# Nanobody variants against an ABM domain protein

The target is an ABM domain-containing protein from Actinomycetes. Its site is a mostly helical surface that mixes small, aromatic and charged side chains.

Target sequence: MSVQIVRFRTSPEQATAVAEQIRAVFSAVRATAPQGMHYTALRETDQPVFTPILELSDGAENPLPSIPSAAAFRDWLPSRTGDYPVPRSCTIVGRYSA

Starting nanobody: EVQLVESGGGLVQPGGSLTLSCAASGSTSNLFAMAWYRQAPGKKRELVAGIFNDGSINYMDSVKGRFTISRDNAKNSVYLQMNSLRAEDTAVYYCAATKIVPRKASDYWGQGTLVTVSS

The predicted pose of the binder on its target:
């Protein structure tokens, strides 16, 4: 299991549009139904700060680059944040699911 | 509904140049992005270059400086100028388009055009 996490901030004026783009990307991800992936995108409640979290099973490749809307969002996003968000690799140290 | 038709593929020698075209038709107003992908035999399809409705552009690292994506809004067409071609650029090249409406993104694909770089 590998985990990548990105955290980025937008202007308050752009936050709603970025959230809508994320929702649209998730519709494409659901339609593609890739295997071996858990994908979550968070926004902080009171700030325009977003945290996408991508978990991949061992041996699974990241499917997002081959989903056009997901790739387009990733490549479009830096024009709205001013910075290139840097993915950070993580190791799971604990998980619980009911 | 969006339909995409690629053209311009062919056989070219290493170091050569080729221009791919993608003509879009149907419900093409306000497309969010158009892009070129490629798939070599036995490999996964990969994004090569994209152009967005706001005019911004992105390239994969291995084609930067050699490939140029451009758009002709009057013809609803996107082009990929490929220079300094290498054997590793051999692939089927696909045009893709993304339309975004509230809560939904729709992805459209062309049929592909083959580019072969060989002596």

All structures and binding effects described here are computed, not measured. Residues are numbered sequentially along each chain, without an antibody scheme. Every change is in the nanobody, and each mutant is compared with the parent sequence, the best design up to that point.

## The Trp76 patch and the CDR3 loop

Q: Phe32 in CDR1 rests on target Ala72 and Trp76, while Ala105 in CDR3 lies against target Ala24 and hydrogen-bonds through its backbone to Ser27. What does F32Y/A105S do?

A: It brings a large predicted loss, with no reliable binding pose. Each change adds a hydroxyl at a nonpolar contact, which may be costly to bury.

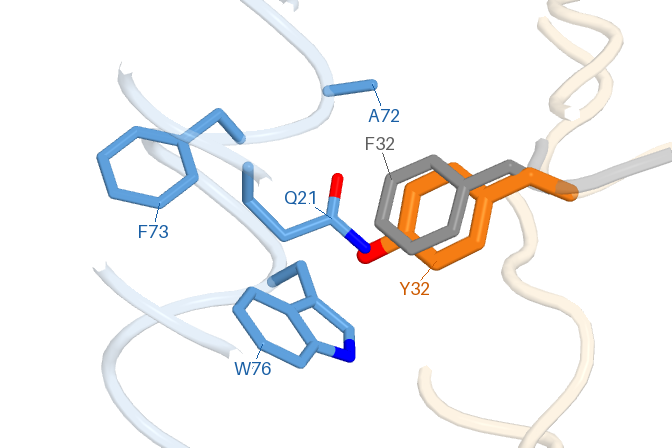
F32Y is overlaid on the parent pose near target Ala72 and Trp76, with the old side chain gray, the new one orange and target residues blue. Each close-up shows one of several predicted models, with close polar atoms joined by dashes; the text counts only contacts that most of the models share.

Q: How does F32V/D54L fare, shrinking Phe32 and replacing the CDR2 aspartate that forms a salt bridge with target Arg80?

A: It is predicted to bind worse, and its placement is uncertain. Leucine cannot pair with arginine's charge, though the valine could also contribute.

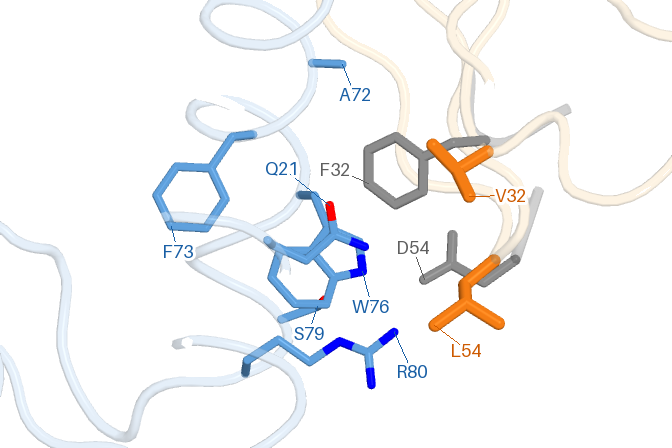
F32V/D54L is shown with target Ala72, Trp76 and Arg80.

Q: In CDR3, Val101 grazes target Ala24, and Lys104 grazes target Ala24 and Ser27. What comes of V101I/K104R?

A: Predicted binding is about level, and the parent sequence stays. Both replacements keep similar chemistry and the same faint contacts. Elsewhere, binder Asp54 gains a hydrogen bond to target Trp76, while binder Tyr37 loses its packing against target Pro68.

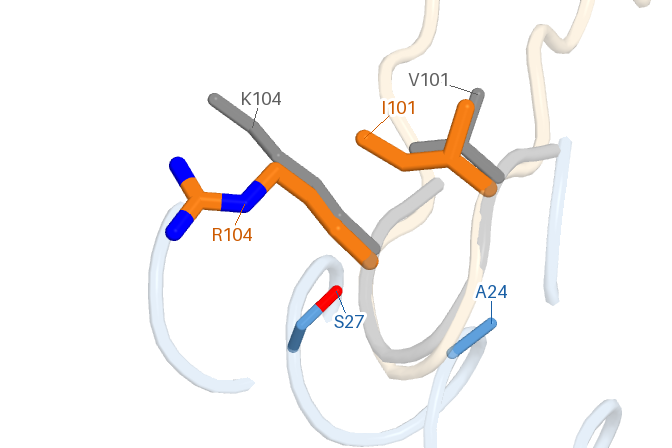
V101I/K104R appears beside target Ala24 and Ser27.

Q: Phe52 in CDR2 covers target Ala72, Asp75 and Trp76. Asp107 in CDR3 sits on target Pro68 and Ser69, hydrogen-bonding to that serine's backbone and side chain. What about F52Y/D107V?

A: The mutant is predicted to bind far worse, and no dependable complex emerges. Valine cannot make the aspartate's hydrogen bonds, a plausible cause, although the tyrosine's share is unknown.

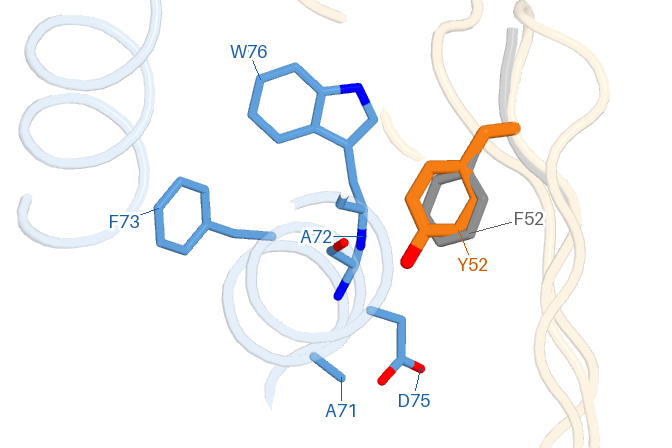
F52Y is overlaid on the parent pose near target Ala72, Asp75 and Trp76.

Q: What happens when K104V/A105I puts branched side chains at the two positions facing target Ala24 and Ser27?

A: A large loss is predicted, with the contacts unresolved. Isoleucine may be too bulky where the binder's backbone approaches the target helix.

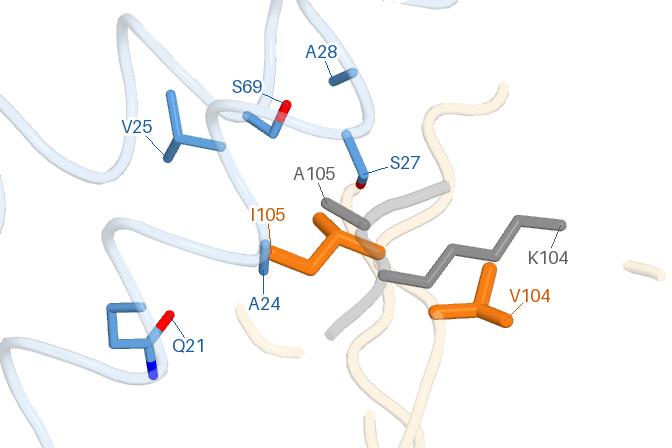
K104V/A105I is overlaid on the parent pose by target Ala24, Ser27 and Ala28.

Q: F32S/P102S removes the ring resting on target Ala72 and Trp76, along with a CDR3 proline that brushes target Glu20. What follows?

A: Predicted binding hardly moves, so neither change is kept. Ser32 has no steady partner, and Ser102 still brushes Glu20. Binder Ile100 and Arg103 now lean on target Ala24 and Arg23 respectively, while binder Lys44 leaves target Glu61. Either the ring is dispensable or the new packing compensates.

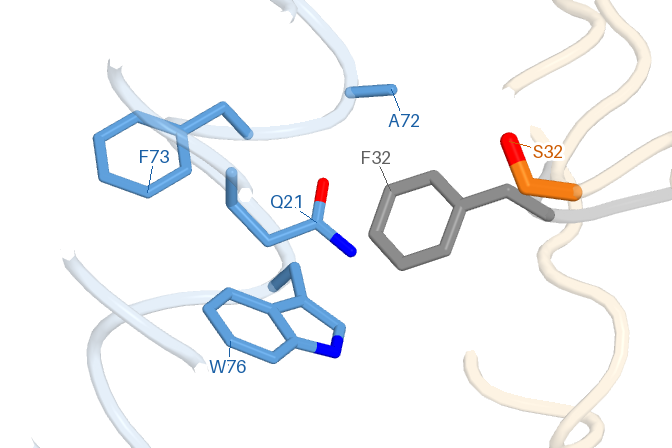
F32S is shown with target Ala72, Phe73 and Trp76.

## Around target Ser69 and Ser27

Q: Thr98 in CDR3 touches target Ser69 and hydrogen-bonds to its backbone, as does binder Asp107. What is the effect of T98D/D107E?

A: The predicted loss is large, and the pose is unreliable. Two neighbouring acids may repel each other, and the longer glutamate may miss the aspartate's hydrogen bonds.

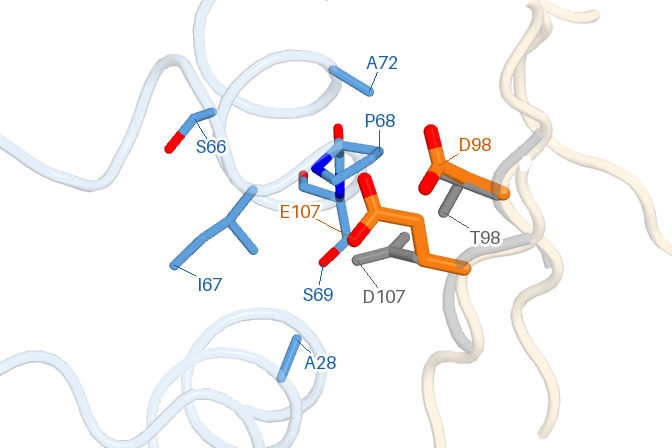
T98D/D107E is overlaid on the parent pose near target Pro68 and Ser69.

Q: F52W/A105I enlarges both the ring against target Ala72, Asp75 and Trp76 and the alanine against target Ala24. How does it compare?

A: It is predicted to bind worse, with no clear docking position. Crowding at 105 would fit the earlier isoleucine mutant, but the tryptophan could matter too.

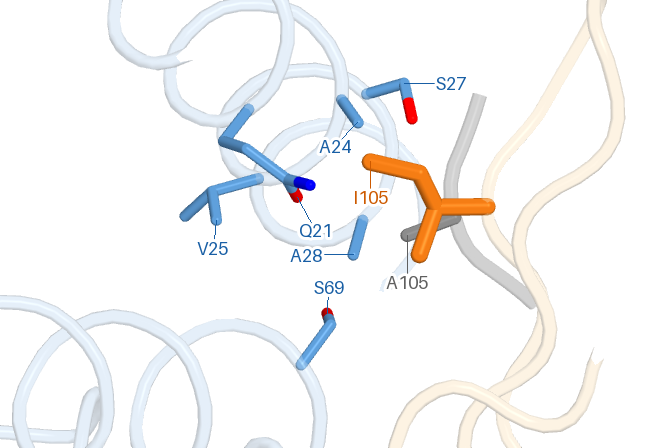
A105I is overlaid on the parent pose by target Ala24, Ser27 and Ala28.

Q: What does T98Y/K104L do, replacing the threonine bonded to target Ser69 and the lysine skimming target Ala24 and Ser27?

A: It gives a large predicted loss. There are no trustworthy contacts to explain this, though a tyrosine ring may not fit the threonine's space.

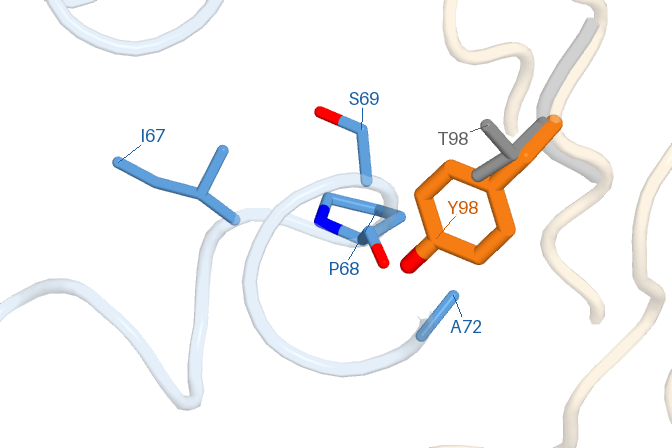
T98Y is overlaid on the parent pose near target Pro68, Ser69 and Ala72.

Q: And K104Y/D107S, which replaces that same lysine and shortens the aspartate on target Pro68 and Ser69?

A: This mutant is predicted to bind far worse and finds no settled pose. Serine can form hydrogen bonds, but it may lack the reach and charge that suit position 107. The tyrosine's effect cannot be separated.

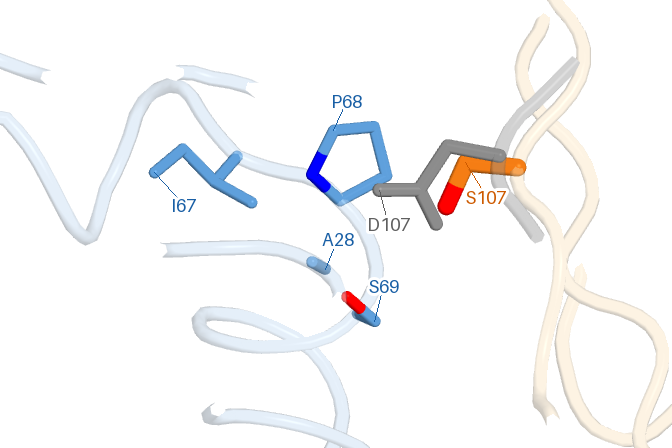
D107S is overlaid on the parent pose near target Pro68 and Ser69.

## The Arg23 helix and the Pro68 patch

Q: Binder Pro102 brushes target Glu20, and binder Arg103 lies near target Arg23, another positive residue. What results from P102G/R103S?

A: The result is a predicted gain, and this mutant becomes the parent sequence. Ser103 packs against target Arg23 and forms a backbone-to-backbone hydrogen bond with Ala24, while Gly102 lightly touches target Glu20 and Ala24. Relief of an uncompensated repulsion may help, as may a more flexible loop.

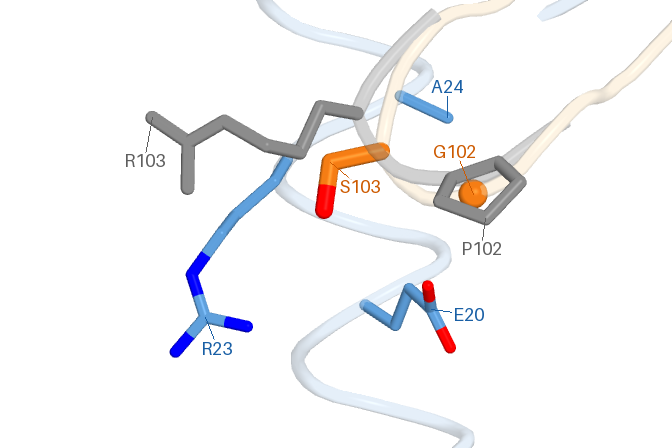
P102G/R103S is shown with target Glu20, Arg23 and Ala24.

Q: F52R/S103H replaces the ring on target Ala72, Asp75 and Trp76, and the new serine on target Arg23 and Ala24. How does it fare?

A: It is predicted to bind better, and both changes carry forward. Arg52 rests on target Asp75 and Trp76, where its charge may suit the acid, although no salt bridge appears. His103 stays against target Arg23 and trades the Ala24 bond for one to Glu20. Either change could supply the gain.

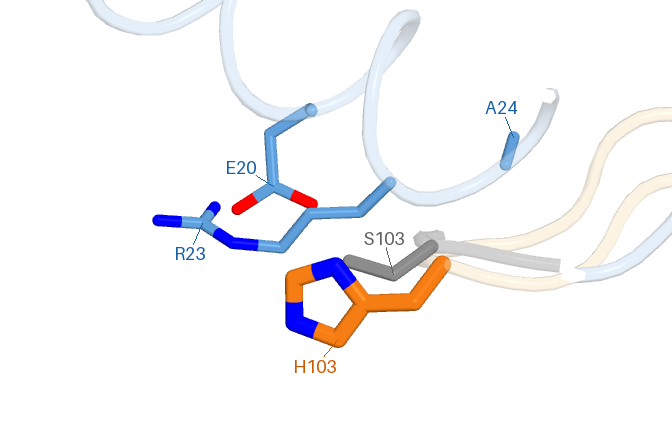
S103H appears beside target Glu20, Arg23 and Ala24.

Q: Ala96 in CDR3 sits on target Pro68, and binder His103 contacts target Glu20 and Arg23. What about A96Y/H103D?

A: A large loss is predicted, and the complex is poorly defined. Tyrosine may overfill the space beside Pro68, but this mutant alone cannot assign the cause.

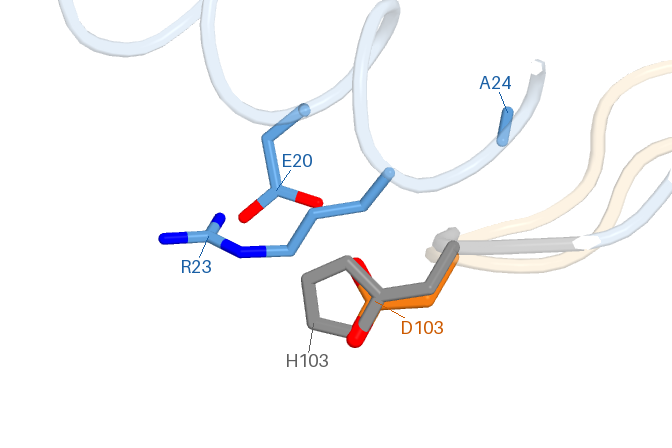
H103D is overlaid on the parent pose near target Glu20, Arg23 and Ala24.

Q: T98V/H103D replaces that histidine again and removes the hydroxyl that bonds to the backbone of target Ser69. What happens?

A: The pair yields a predicted gain and becomes the parent sequence. Asp103 forms a salt bridge with target Arg23 and restores the backbone bond to Ala24. Val98, similar in shape to threonine, fits against target Pro68 and Ser69. Binder Tyr37 also gains packing on target Ser66, while binder Ile100 loosens from target Ala24. Charge pairing and snug packing may both contribute, and the result points to Tyr96 as the previous mutant's likely problem.

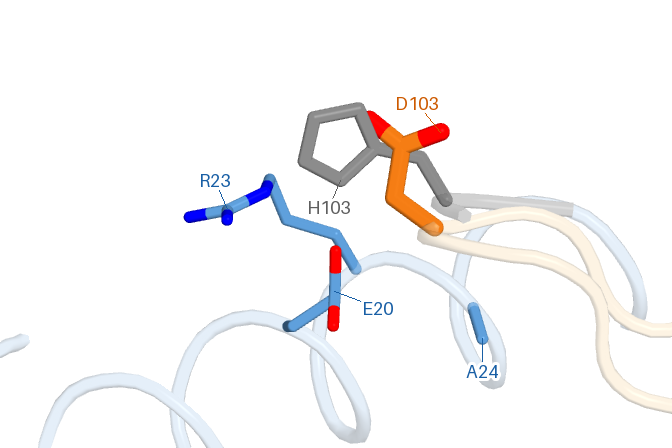
H103D is shown with target Glu20, Arg23 and Ala24.

Q: Binder Ile100 now just grazes target Gln21 and Ala24, while binder Asp107 still holds target Pro68 and Ser69. What does I100L/D107G do?

A: It is predicted to bind far worse, with no credible pose. Glycine has no side chain to bond with Ser69, which seems a likelier cause than the mild leucine change.

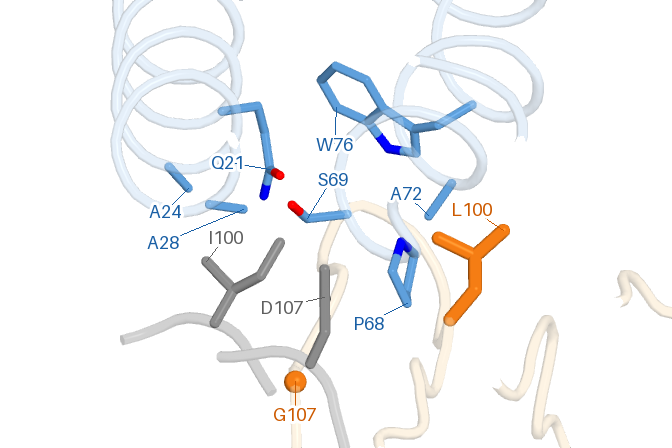
I100L/D107G appears with target Gln21, Ala24, Pro68 and Ser69.

Q: D103R/K104E reverses two charges, one paired with target Arg23 and one skimming target Ala24 and Ser27. What is the outcome?

A: Predicted binding is essentially unchanged, and the parent sequence stays. Arg103 lies against the like-charged target Arg23 but forms a salt bridge with Glu20 and keeps the Ala24 backbone bond. Glu104 hydrogen-bonds to target Ser27. These new bonds may offset the repulsion.

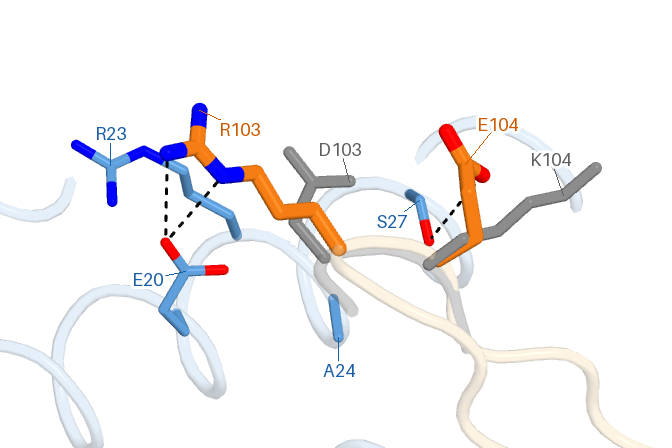
D103R/K104E is shown with target Glu20, Arg23, Ala24 and Ser27.

## The whole interface

The best design carries F52R/T98V/P102G/R103D and is predicted to bind far better than the starting nanobody.

Final sequence: EVQLVESGGGLVQPGGSLTLSCAASGSTSNLFAMAWYRQAPGKKRELVAGIRNDGSINYMDSVKGRFTISRDNAKNSVYLQMNSLRAEDTAVYYCAAVKIVGDKASDYWGQGTLVTVSS

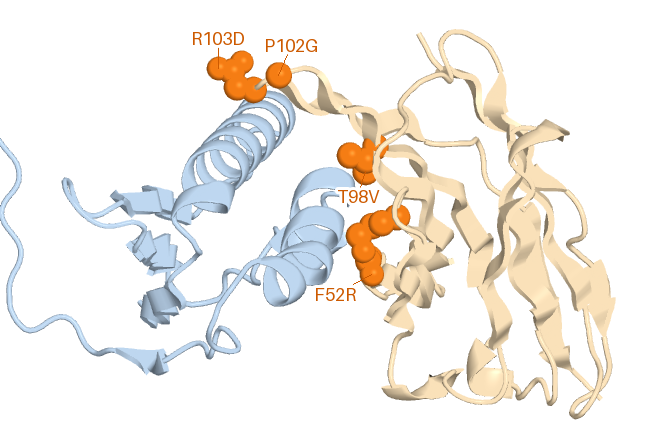
The final complex shows the target in pale blue, the binder in pale orange and the side chains that differ from the start as orange spheres.

The predictions favor a binder that surrounds target Pro68 and Ser69 with compact CDR3 residues (Ala96, Val98 and Asp107), supported by framework Tyr37 and Trp109. Against the target's Arg23 helix, they favor alanine at binder position 105 and, next to Gly102, a polar residue at 103 that pairs with target Arg23 or Glu20. Binder Arg52 suits target Asp75 and Trp76, while the ring at 32 appears replaceable in at least one setting.

Because the changes come in pairs, individual preferences remain inferences. With that caution, the predictions argue against replacing Asp107, placing large rings at 96 or 98, enlarging Ala105, or leaving a positive charge beside target Arg23 without a compensating partner.